Engineer: What is the starting design, and how does it sit? The target is a von Hippel-Lindau disease tumour suppressor beta domain-containing protein from Anoplura.

Target sequence: MLPIRSVNYTESAYVQFQNKTNRKVDILWVNYVGDLKKYGTLQPHESVNVDTYKTHPWIFIDPETGVKMKVGASTIFYPISNAEVVQRLRLNTQRTIRIPIPIRLPLFTLQQISLHSVFSMIKDINDIENLELPLILKQEILKFHQEKNEIISKYEW

Starting minibinder: MSDMTKKELIERLRKVAKKYNDPSDSVLNMAIDGLIKILENDTDDEELIEDAAEALEELEARQ

Folding the sequences together gives this model.
């Protein structure tokens, strides 16, 4: 898989990111070298207007769990250029069309939901050893911890 | 057509968006959603309304 990154700034795109969840969402821009840059944090049900470009990928992270949020079926959002929007609609006038982009929770099984809930309650990861859970579930929670640290540390400070 | 209300235009655009629901190509659906959003938030842009009405007729005529 090729590394994701912004490529150019030749085709403007206009979006409104909409947090449709009851979680906080960090909005991350993937820059020209593939680094994650935090654009902002949406509180539950907040929206923000963003002016961006067609080749610029965006990623959405729950900062408390490290979970990647979804836009449609994907965790990586690539904007549609305004020119493409106008062309696809065959509009006669040139105008800015801001595209609503709902951000949603990924579809989880009941077990995954429960494990993320347990993980969110743990202040010290070492306390996992004391939980009355099968080893395989404890391993899943430890995986959440590692994944959270990997993603959050890339853009938080 | 100058006879169509903005509410009626929005309803017909929603129907067209459902008709062109292609999971492999979401660009047209997203564009239609953007147009609907502008129409919902704009109270009095007659040029936009006429342009959107023409776009709607073309979208409805596509096979």
């Amino acid at each position: 898989m090729l590394p994701i990154r912004s490529v150019n700034y030749t085709e403007s795109a206009y979006v409104q990111f909409q947090n449709k969840t009851n979680r906080k969402v960090d909005i991350l821009w993937v820059n020209y070298v593939g680094d994650l840059k935090k654009y902002g944090t949406l509180q539950p049900h907040e929206s923000v207007n963003v002016d961006t470009y067609k080749t610029h990928p965006w990623i959405f992270i729950d900062p408390e769990t490290g979970v990647k949020m979804k836009v449609g079926a994907s965790t990586i959002f690539y904007p549609i250029s305004n020119a493409e929007v106008v062309q696809r609609l065959r509009l006669n006038t040139q105008r800015t069309i801001r595209i609503p982009i709902p951000i949603r929770l990924p579809l989880f099984t009941l077990q995954q939901i429960s494990l993320h809930s347990v993980f969110s309650m743990i202040k010290d990861i070492n306390d996992i050893e004391n939980l009355e859970l099968p080893l395989i579930l404890k391993q899943e929670i430890l995986k959440f911890h590692q994944e959270k640290n990997e993603i959050i540390s890339k853009y938080e400070w | 057509m100058s006879d169509m209300t903005k509410k009626e235009l929005i309803e017909r655009l929603r129907k067209v968006a459902k008709k062109y629901n292609d999971p492999s190509d979401s660009v047209l659906n997203m564009a239609i959603d953007g147009l609907i959003k502008i129409l919902e938030n704009d109270t009095d842009d007659e040029e936009l309304i006429e342009d959107a009405a023409e776009a709607l007729e073309e979208l409805e005529a596509r096979q």

Analyst: Structures and outcomes here are computed, so any claim about binding reflects a predicted interface, not a measurement. The binder's second helix lays Val27 and Met30 against target Ile80, Ala31 against Val85 and Leu89, and Leu35 against Leu89. Binder Asp25, Asp45 and Glu58 form salt bridges with target Arg88, Arg95 and Arg90, respectively.

Engineer: What does Ser24→Gly + Ile38→Ala + Asp51→Glu do to the binder? Ser24 has no steady contact, Ile38 rests on target Ile97, and Asp51 touches Leu91 and hydrogen-bonds to Asn92 and Thr93.

Analyst: The modelled interaction gets much stronger, making this the running best. Gly24 stays clear, Ala38 only grazes Ile97, and Glu51 bonds to the Asn92 backbone while gaining a salt bridge with Arg95. That pairing may help, though no swap is isolated.

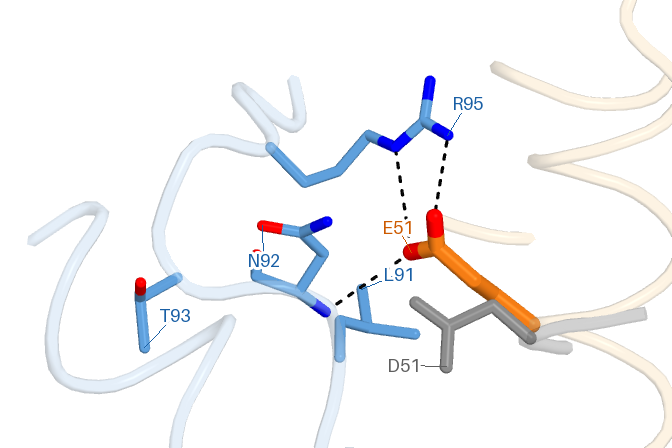
Asp51→Glu near Leu91, Asn92, Thr93 and Arg95, with the old side chain gray, the new one orange and target residues blue. These views use one predicted model apiece and draw its polar contacts as dashes; the text follows the consensus of the predictions, so the two can differ.

Engineer: And Ala55→Glu + Glu58→Lys + Leu59→Lys? Ala55 and Leu59 brush target Leu89, Ala55 also Leu91, and Glu58 pairs with Arg90.

Analyst: The modelled interaction is far weaker, with no reliable placement for the binder. Lys58 probably replaces attraction to Arg90 with repulsion, and the other swaps put charges beside leucines.

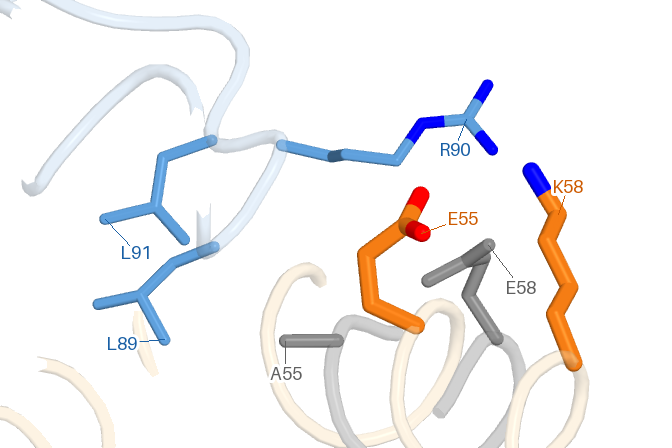
Ala55→Glu + Glu58→Lys near target Leu89, Arg90 and Leu91.

Engineer: How about Leu28→Val + Leu35→Arg + Glu51→Tyr? The leucines lie against target Arg88 and Leu89, respectively, and Glu51 holds Asn92 and Arg95.

Analyst: This greatly weakens the modelled interaction and leaves the pose uncertain. Tyrosine cannot keep the salt bridge, and Arg35 would bring positive charge to a hydrophobic contact among arginines. Either could be responsible.

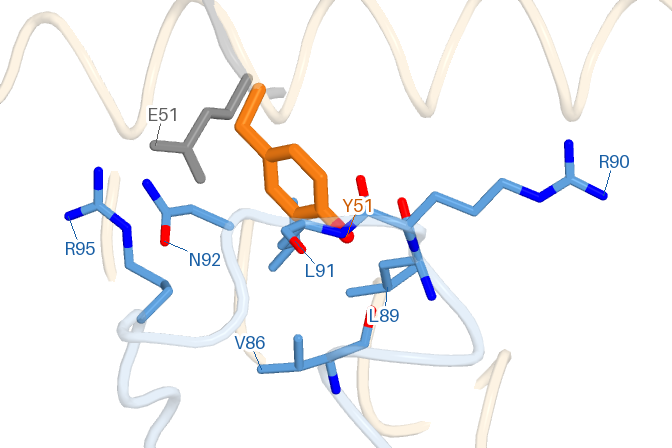
Glu51→Tyr overlaid on the earlier pose, near target Leu91, Asn92 and Arg95.

Engineer: What about Leu28→Tyr + Ala31→Tyr + Lys37→Ile? Leu28 meets target Arg88, Ala31 sits against Val85 and Leu89, and Lys37 skims Gln16, Gln18 and Pro100.

Analyst: Much weaker in the model, and no dependable arrangement emerges. A tyrosine ring may not fit where alanine nestles against the target's helix.

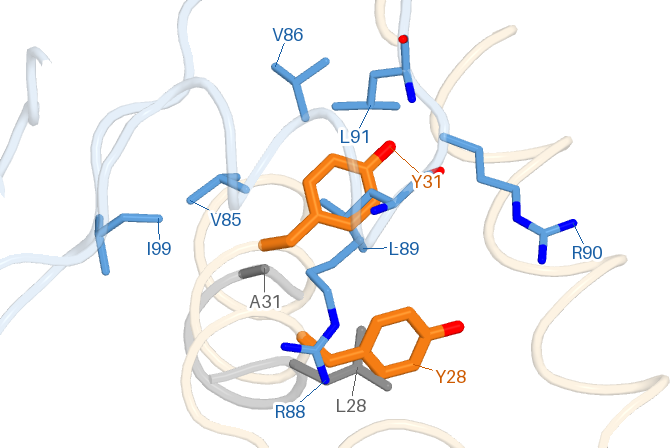
Leu28→Tyr + Ala31→Tyr overlaid on the earlier pose, near target Val85, Arg88 and Leu89.

Engineer: Take Leu28→Pro + Ala31→Arg + Glu51→Asn. The old residues contact target Arg88, the Val85 and Leu89 patch, and Asn92 and Arg95, in that order.

Analyst: The modelled interaction weakens sharply, without a trustworthy pose. Proline tends to disrupt helices, arginine would crowd position 31, and asparagine has no charge to offer Arg95. Their effects can't be separated.

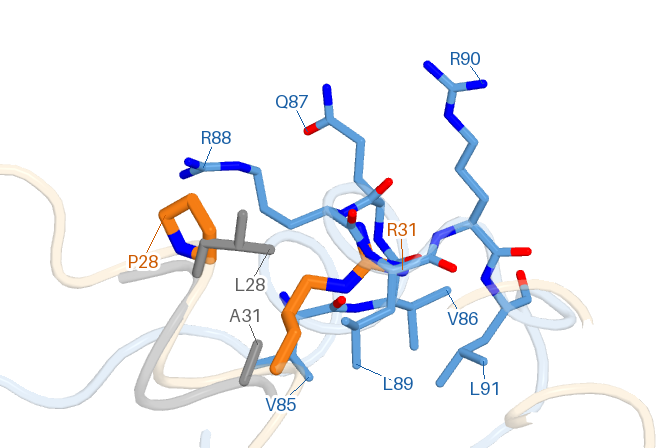
Leu28→Pro + Ala31→Arg overlaid on the earlier pose, near target Val85, Arg88 and Leu89.

Engineer: What happens with Asp25→Glu + Asp33→Ala? Asp25 pairs with target Arg88, and Asp33 leans on Pro100.

Analyst: The modelled interaction is about the same, so the running best stays. Ala33 still touches Pro100, but neither Glu25 nor Leu28 holds Arg88. That salt bridge appears dispensable.

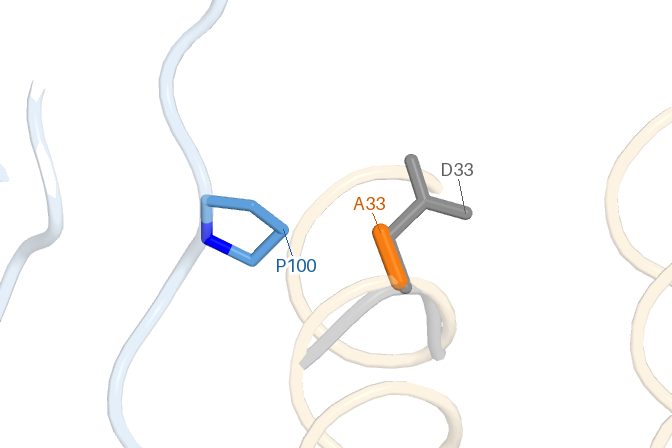
Asp33→Ala beside target Pro100.

Engineer: And Leu28→Thr + Ile32→Leu + Leu48→Glu? Leu28 rests on target Arg88, Ile32 grazes Leu89, and Leu48 lies along Arg95.

Analyst: This step makes the modelled interaction weaker. Thr28 hydrogen-bonds to Arg88, Leu32 settles on Leu89, and Glu51 picks up Leu91. Glu48 touches Arg95 without a salt bridge, and Asp45 loses its own. Disturbing the residues around Arg95 may outweigh the gains.

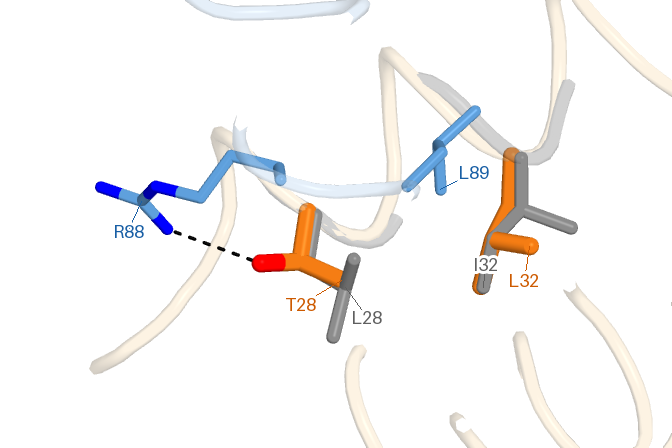
Leu28→Thr + Ile32→Leu beside target Arg88 and Leu89.

Engineer: How does Met30→Phe + Ala38→Ile fare? Met30 contacts target Ile80 and Ile99, while Ala38 hardly reaches Ile97.

Analyst: The modelled interaction becomes far weaker. Phe30 adds Ile101 and Ile38 presses on Arg95 and Ile97, but Glu51 loses its salt bridge. That bridge is also absent in the starting design, which has Ile38, so bulk here may obstruct Arg95. Phe30 could share the blame.

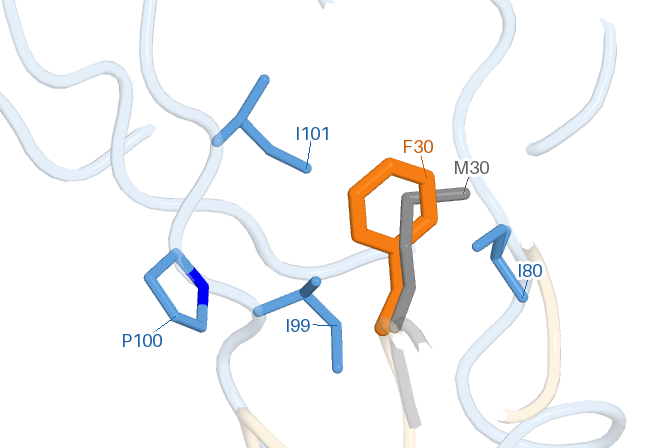
Met30→Phe among target Ile80, Ile99, Pro100 and Ile101.

Engineer: What of Val27→Ala + Leu28→Phe + Leu35→Gln? Val27 touches target Ile80 and Arg88, Leu28 touches Arg88, and Leu35 covers Leu89.

Analyst: Here the modelled interaction is much weaker, and the binder's position is unresolved. Shrinking Val27 and making position 35 polar plausibly strip hydrophobic cover from Ile80 and Leu89.

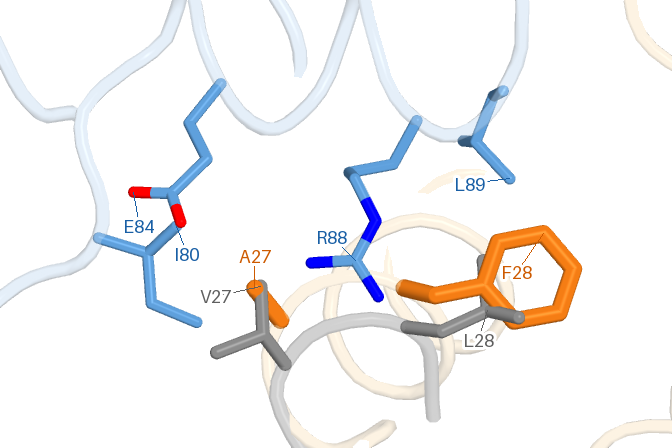
Val27→Ala + Leu28→Phe overlaid on the earlier pose, near target Ile80, Arg88 and Leu89.

Engineer: And Lys37→Tyr + Glu58→Asp? Lys37 only skims target Gln16, Gln18 and Pro100, and Glu58 pairs with Arg90.

Analyst: The modelled interaction gets stronger, and this becomes the running best. Tyr37 lies against Gln16 and Pro100 and hydrogen-bonds to Gln16, while Asp58 keeps the salt bridge. Tyrosine is the likelier contributor, since its ring suits proline and its hydroxyl suits glutamine, but it isn't tested alone.

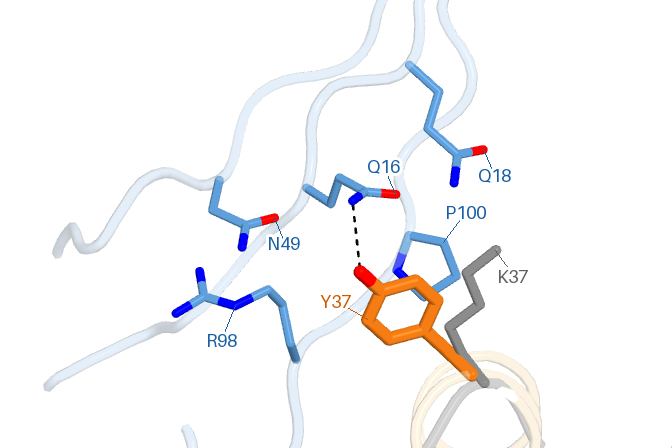
Lys37→Tyr near target Gln16, Gln18 and Pro100.

Engineer: What about Lys19→Gly + Val27→Leu + Leu28→Gln? Lys19 has no lasting contact, Val27 meets target Ile80 and Arg88, and Leu28 meets Arg88.

Analyst: There is no clear change in the modelled interaction, so nothing carries forward. Leu27 keeps valine's partners, Gln28 lies along Arg88 and hydrogen-bonds to it, and Glu51 bonds to the Asn92 backbone. Position 28 seems not to require a hydrophobic residue.

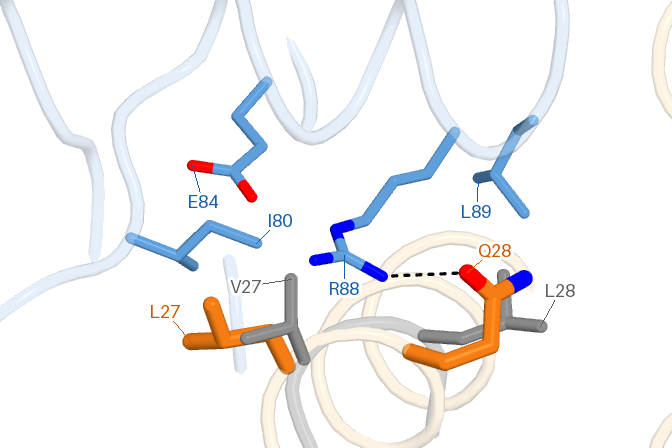
Val27→Leu + Leu28→Gln near target Ile80, Arg88 and Leu89.

Engineer: Consider Asn21→Ala + Pro23→Ala + Asp33→Asn. Only Asp33 steadily touches the target, at Pro100.

Analyst: A stronger modelled interaction makes this the running best. The alanines stay off the target and Asn33 merely brushes Pro100, so contacts don't explain the gain. The alanines might steady the binder's first helix.

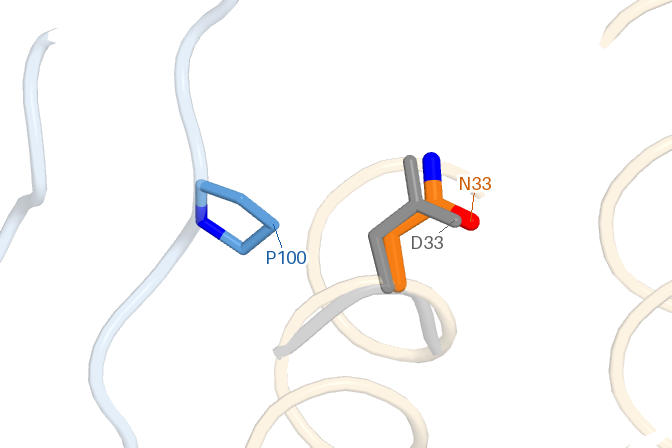
Asp33→Asn beside target Pro100.

Engineer: And Tyr20→Phe + Leu28→Gln + Glu46→Lys? Leu28 rests on target Arg88, and the others have no steady partner.

Analyst: The modelled interaction holds level, and the swaps are set aside. Gln28 lies against Arg88 and bonds to its backbone, and Tyr37 picks up Arg98. Phe20 and Lys46 remain off the interface, which may explain their tolerance.

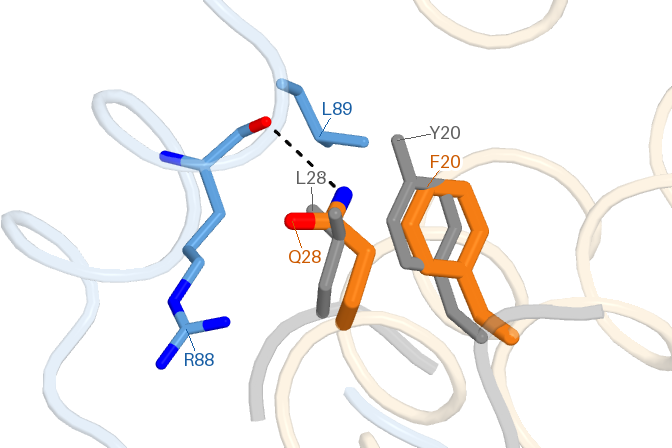
Tyr20→Phe + Leu28→Gln, with target Arg88 and Leu89.

Engineer: What does Met1→Ser + Leu28→Gln give? Met1 has no regular contact, and Leu28 touches target Arg88.

Analyst: Much the same modelled interaction, leaving the running best in place. Gln28 again bonds to the Arg88 backbone. Met30 reaches Ile99, Tyr37 reaches Arg98, and Glu51 bonds to the Thr93 backbone, all without evident benefit.

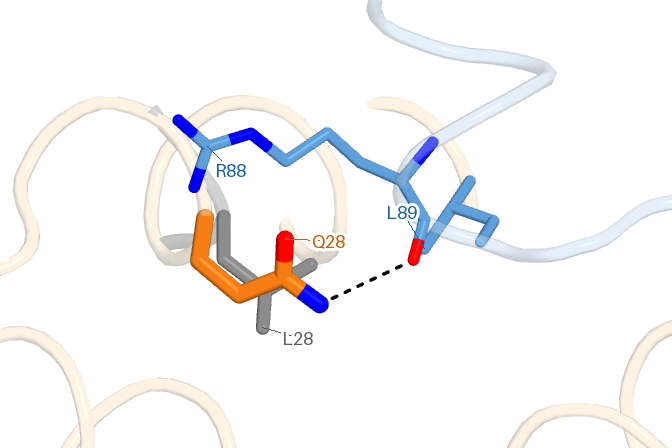
Leu28→Gln beside target Arg88 and Leu89.

Engineer: And Val27→Leu + Leu28→Gln by themselves? In the running best, Val27 contacts target Ile80 and Leu28 contacts Arg88.

Analyst: The modelled interaction is essentially unchanged, so neither stays. Leu27 and Ala31 now reach Arg88, and Gln28 bonds to its side chain and backbone. Met30 adds Ile99, and Glu51 the Thr93 backbone. Perhaps the new hydrogen bonds only replace ones with water.

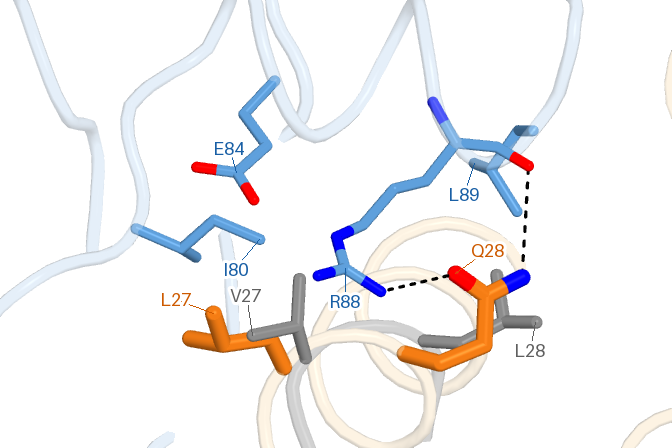
Val27→Leu + Leu28→Gln beside target Ile80, Glu84 and Arg88.

Engineer: How about Lys15→Ile + Val27→Leu + Leu28→Gln? Lys15 is off the interface, while Val27 and Leu28 rest on target Ile80 and Arg88, respectively.

Analyst: The running best remains, as the modelled interaction hardly moves. Ile15 finds no partner, Leu27 spans Ile80 and Arg88, and Gln28 hydrogen-bonds to Arg88. Met30 gains Ile99, and Glu51 the Asn92 backbone. This edge appears to accept either pair.

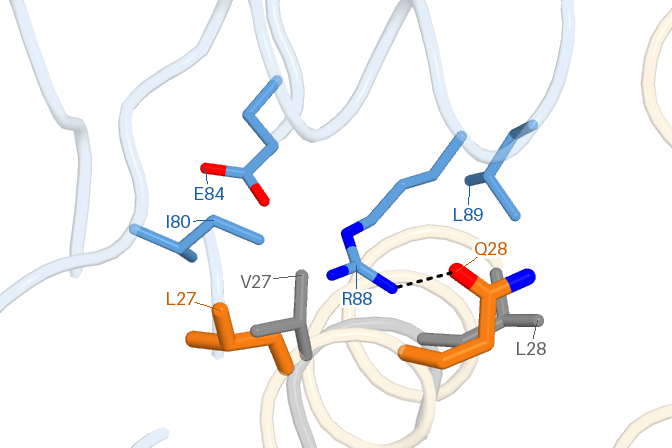
Val27→Leu + Leu28→Gln with target Ile80, Glu84, Arg88 and Leu89.

Engineer: And Asp25→Gln + Glu47→Val + Glu51→Asp? Asp25 pairs with target Arg88, Glu47 grazes Arg95, and Glu51 pairs with Arg95.

Analyst: The modelled interaction comes out about even, and these aren't kept. Gln25 lets go of Arg88, Val47 touches Thr93, and Asp51 hydrogen-bonds to Thr93 while retaining the Arg95 salt bridge. At 51, charge may matter more than length.

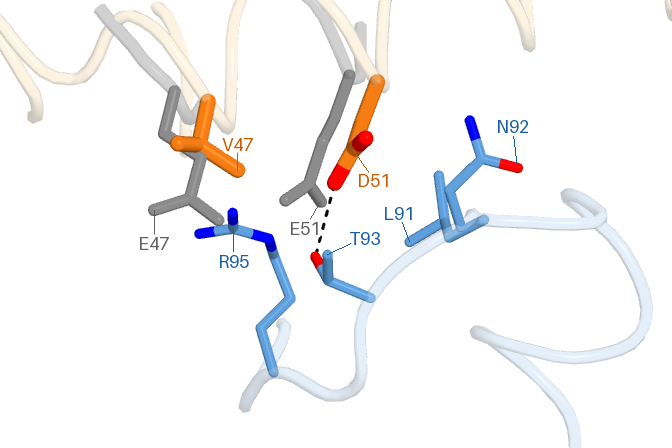
Glu47→Val + Glu51→Asp near target Asn92, Thr93 and Arg95.

Engineer: Which design is best overall?

Analyst: The one carrying Asn21→Ala + Pro23→Ala + Ser24→Gly + Asp33→Asn + Lys37→Tyr + Ile38→Ala + Asp51→Glu + Glu58→Asp. Its interface is confidently predicted, and its modelled interaction is far stronger than the starting design's.

Final sequence: MSDMTKKELIERLRKVAKKYADAGDSVLNMAINGLIYALENDTDDEELIEEAAEALEDLEARQ

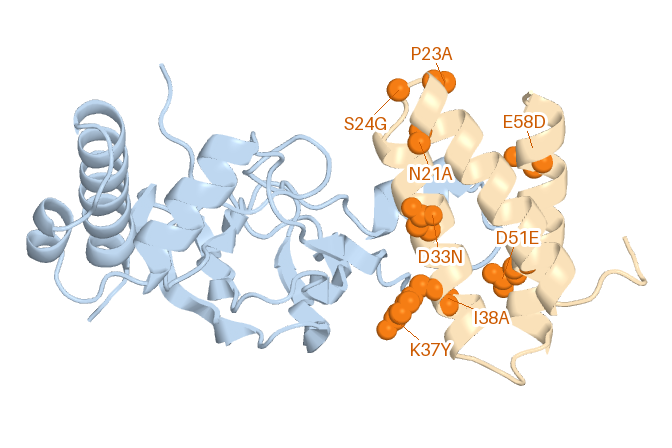
The final complex, with the target pale blue, the binder pale orange and side chains that differ from the start as orange spheres.

Engineer: What does this target want from a binder?

Analyst: The predictions favor a hydrophobic helix face with acidic residues nearby, though grouped swaps leave individual roles uncertain. That means valine or leucine at binder position 27 and Met30 on target Ile80, a small Ala31 against Val85 and Leu89, and Leu35 on Leu89. They favor acids at 45 and 51 with Leu48 around target Arg95, an acid at 58 for Arg90, Tyr37 against Gln16 and Pro100, and little bulk at 38. Position 28 accepts leucine or glutamine, and the salt bridge from 25 seems optional.

They disfavor combinations that enlarge 31, put polar or charged residues at 35, remove the acid at 51 or 58, or add bulk at 30 and 38 together. Extra contacts alone do not reliably strengthen the modelled interaction, especially when a salt bridge to Arg95 is lost.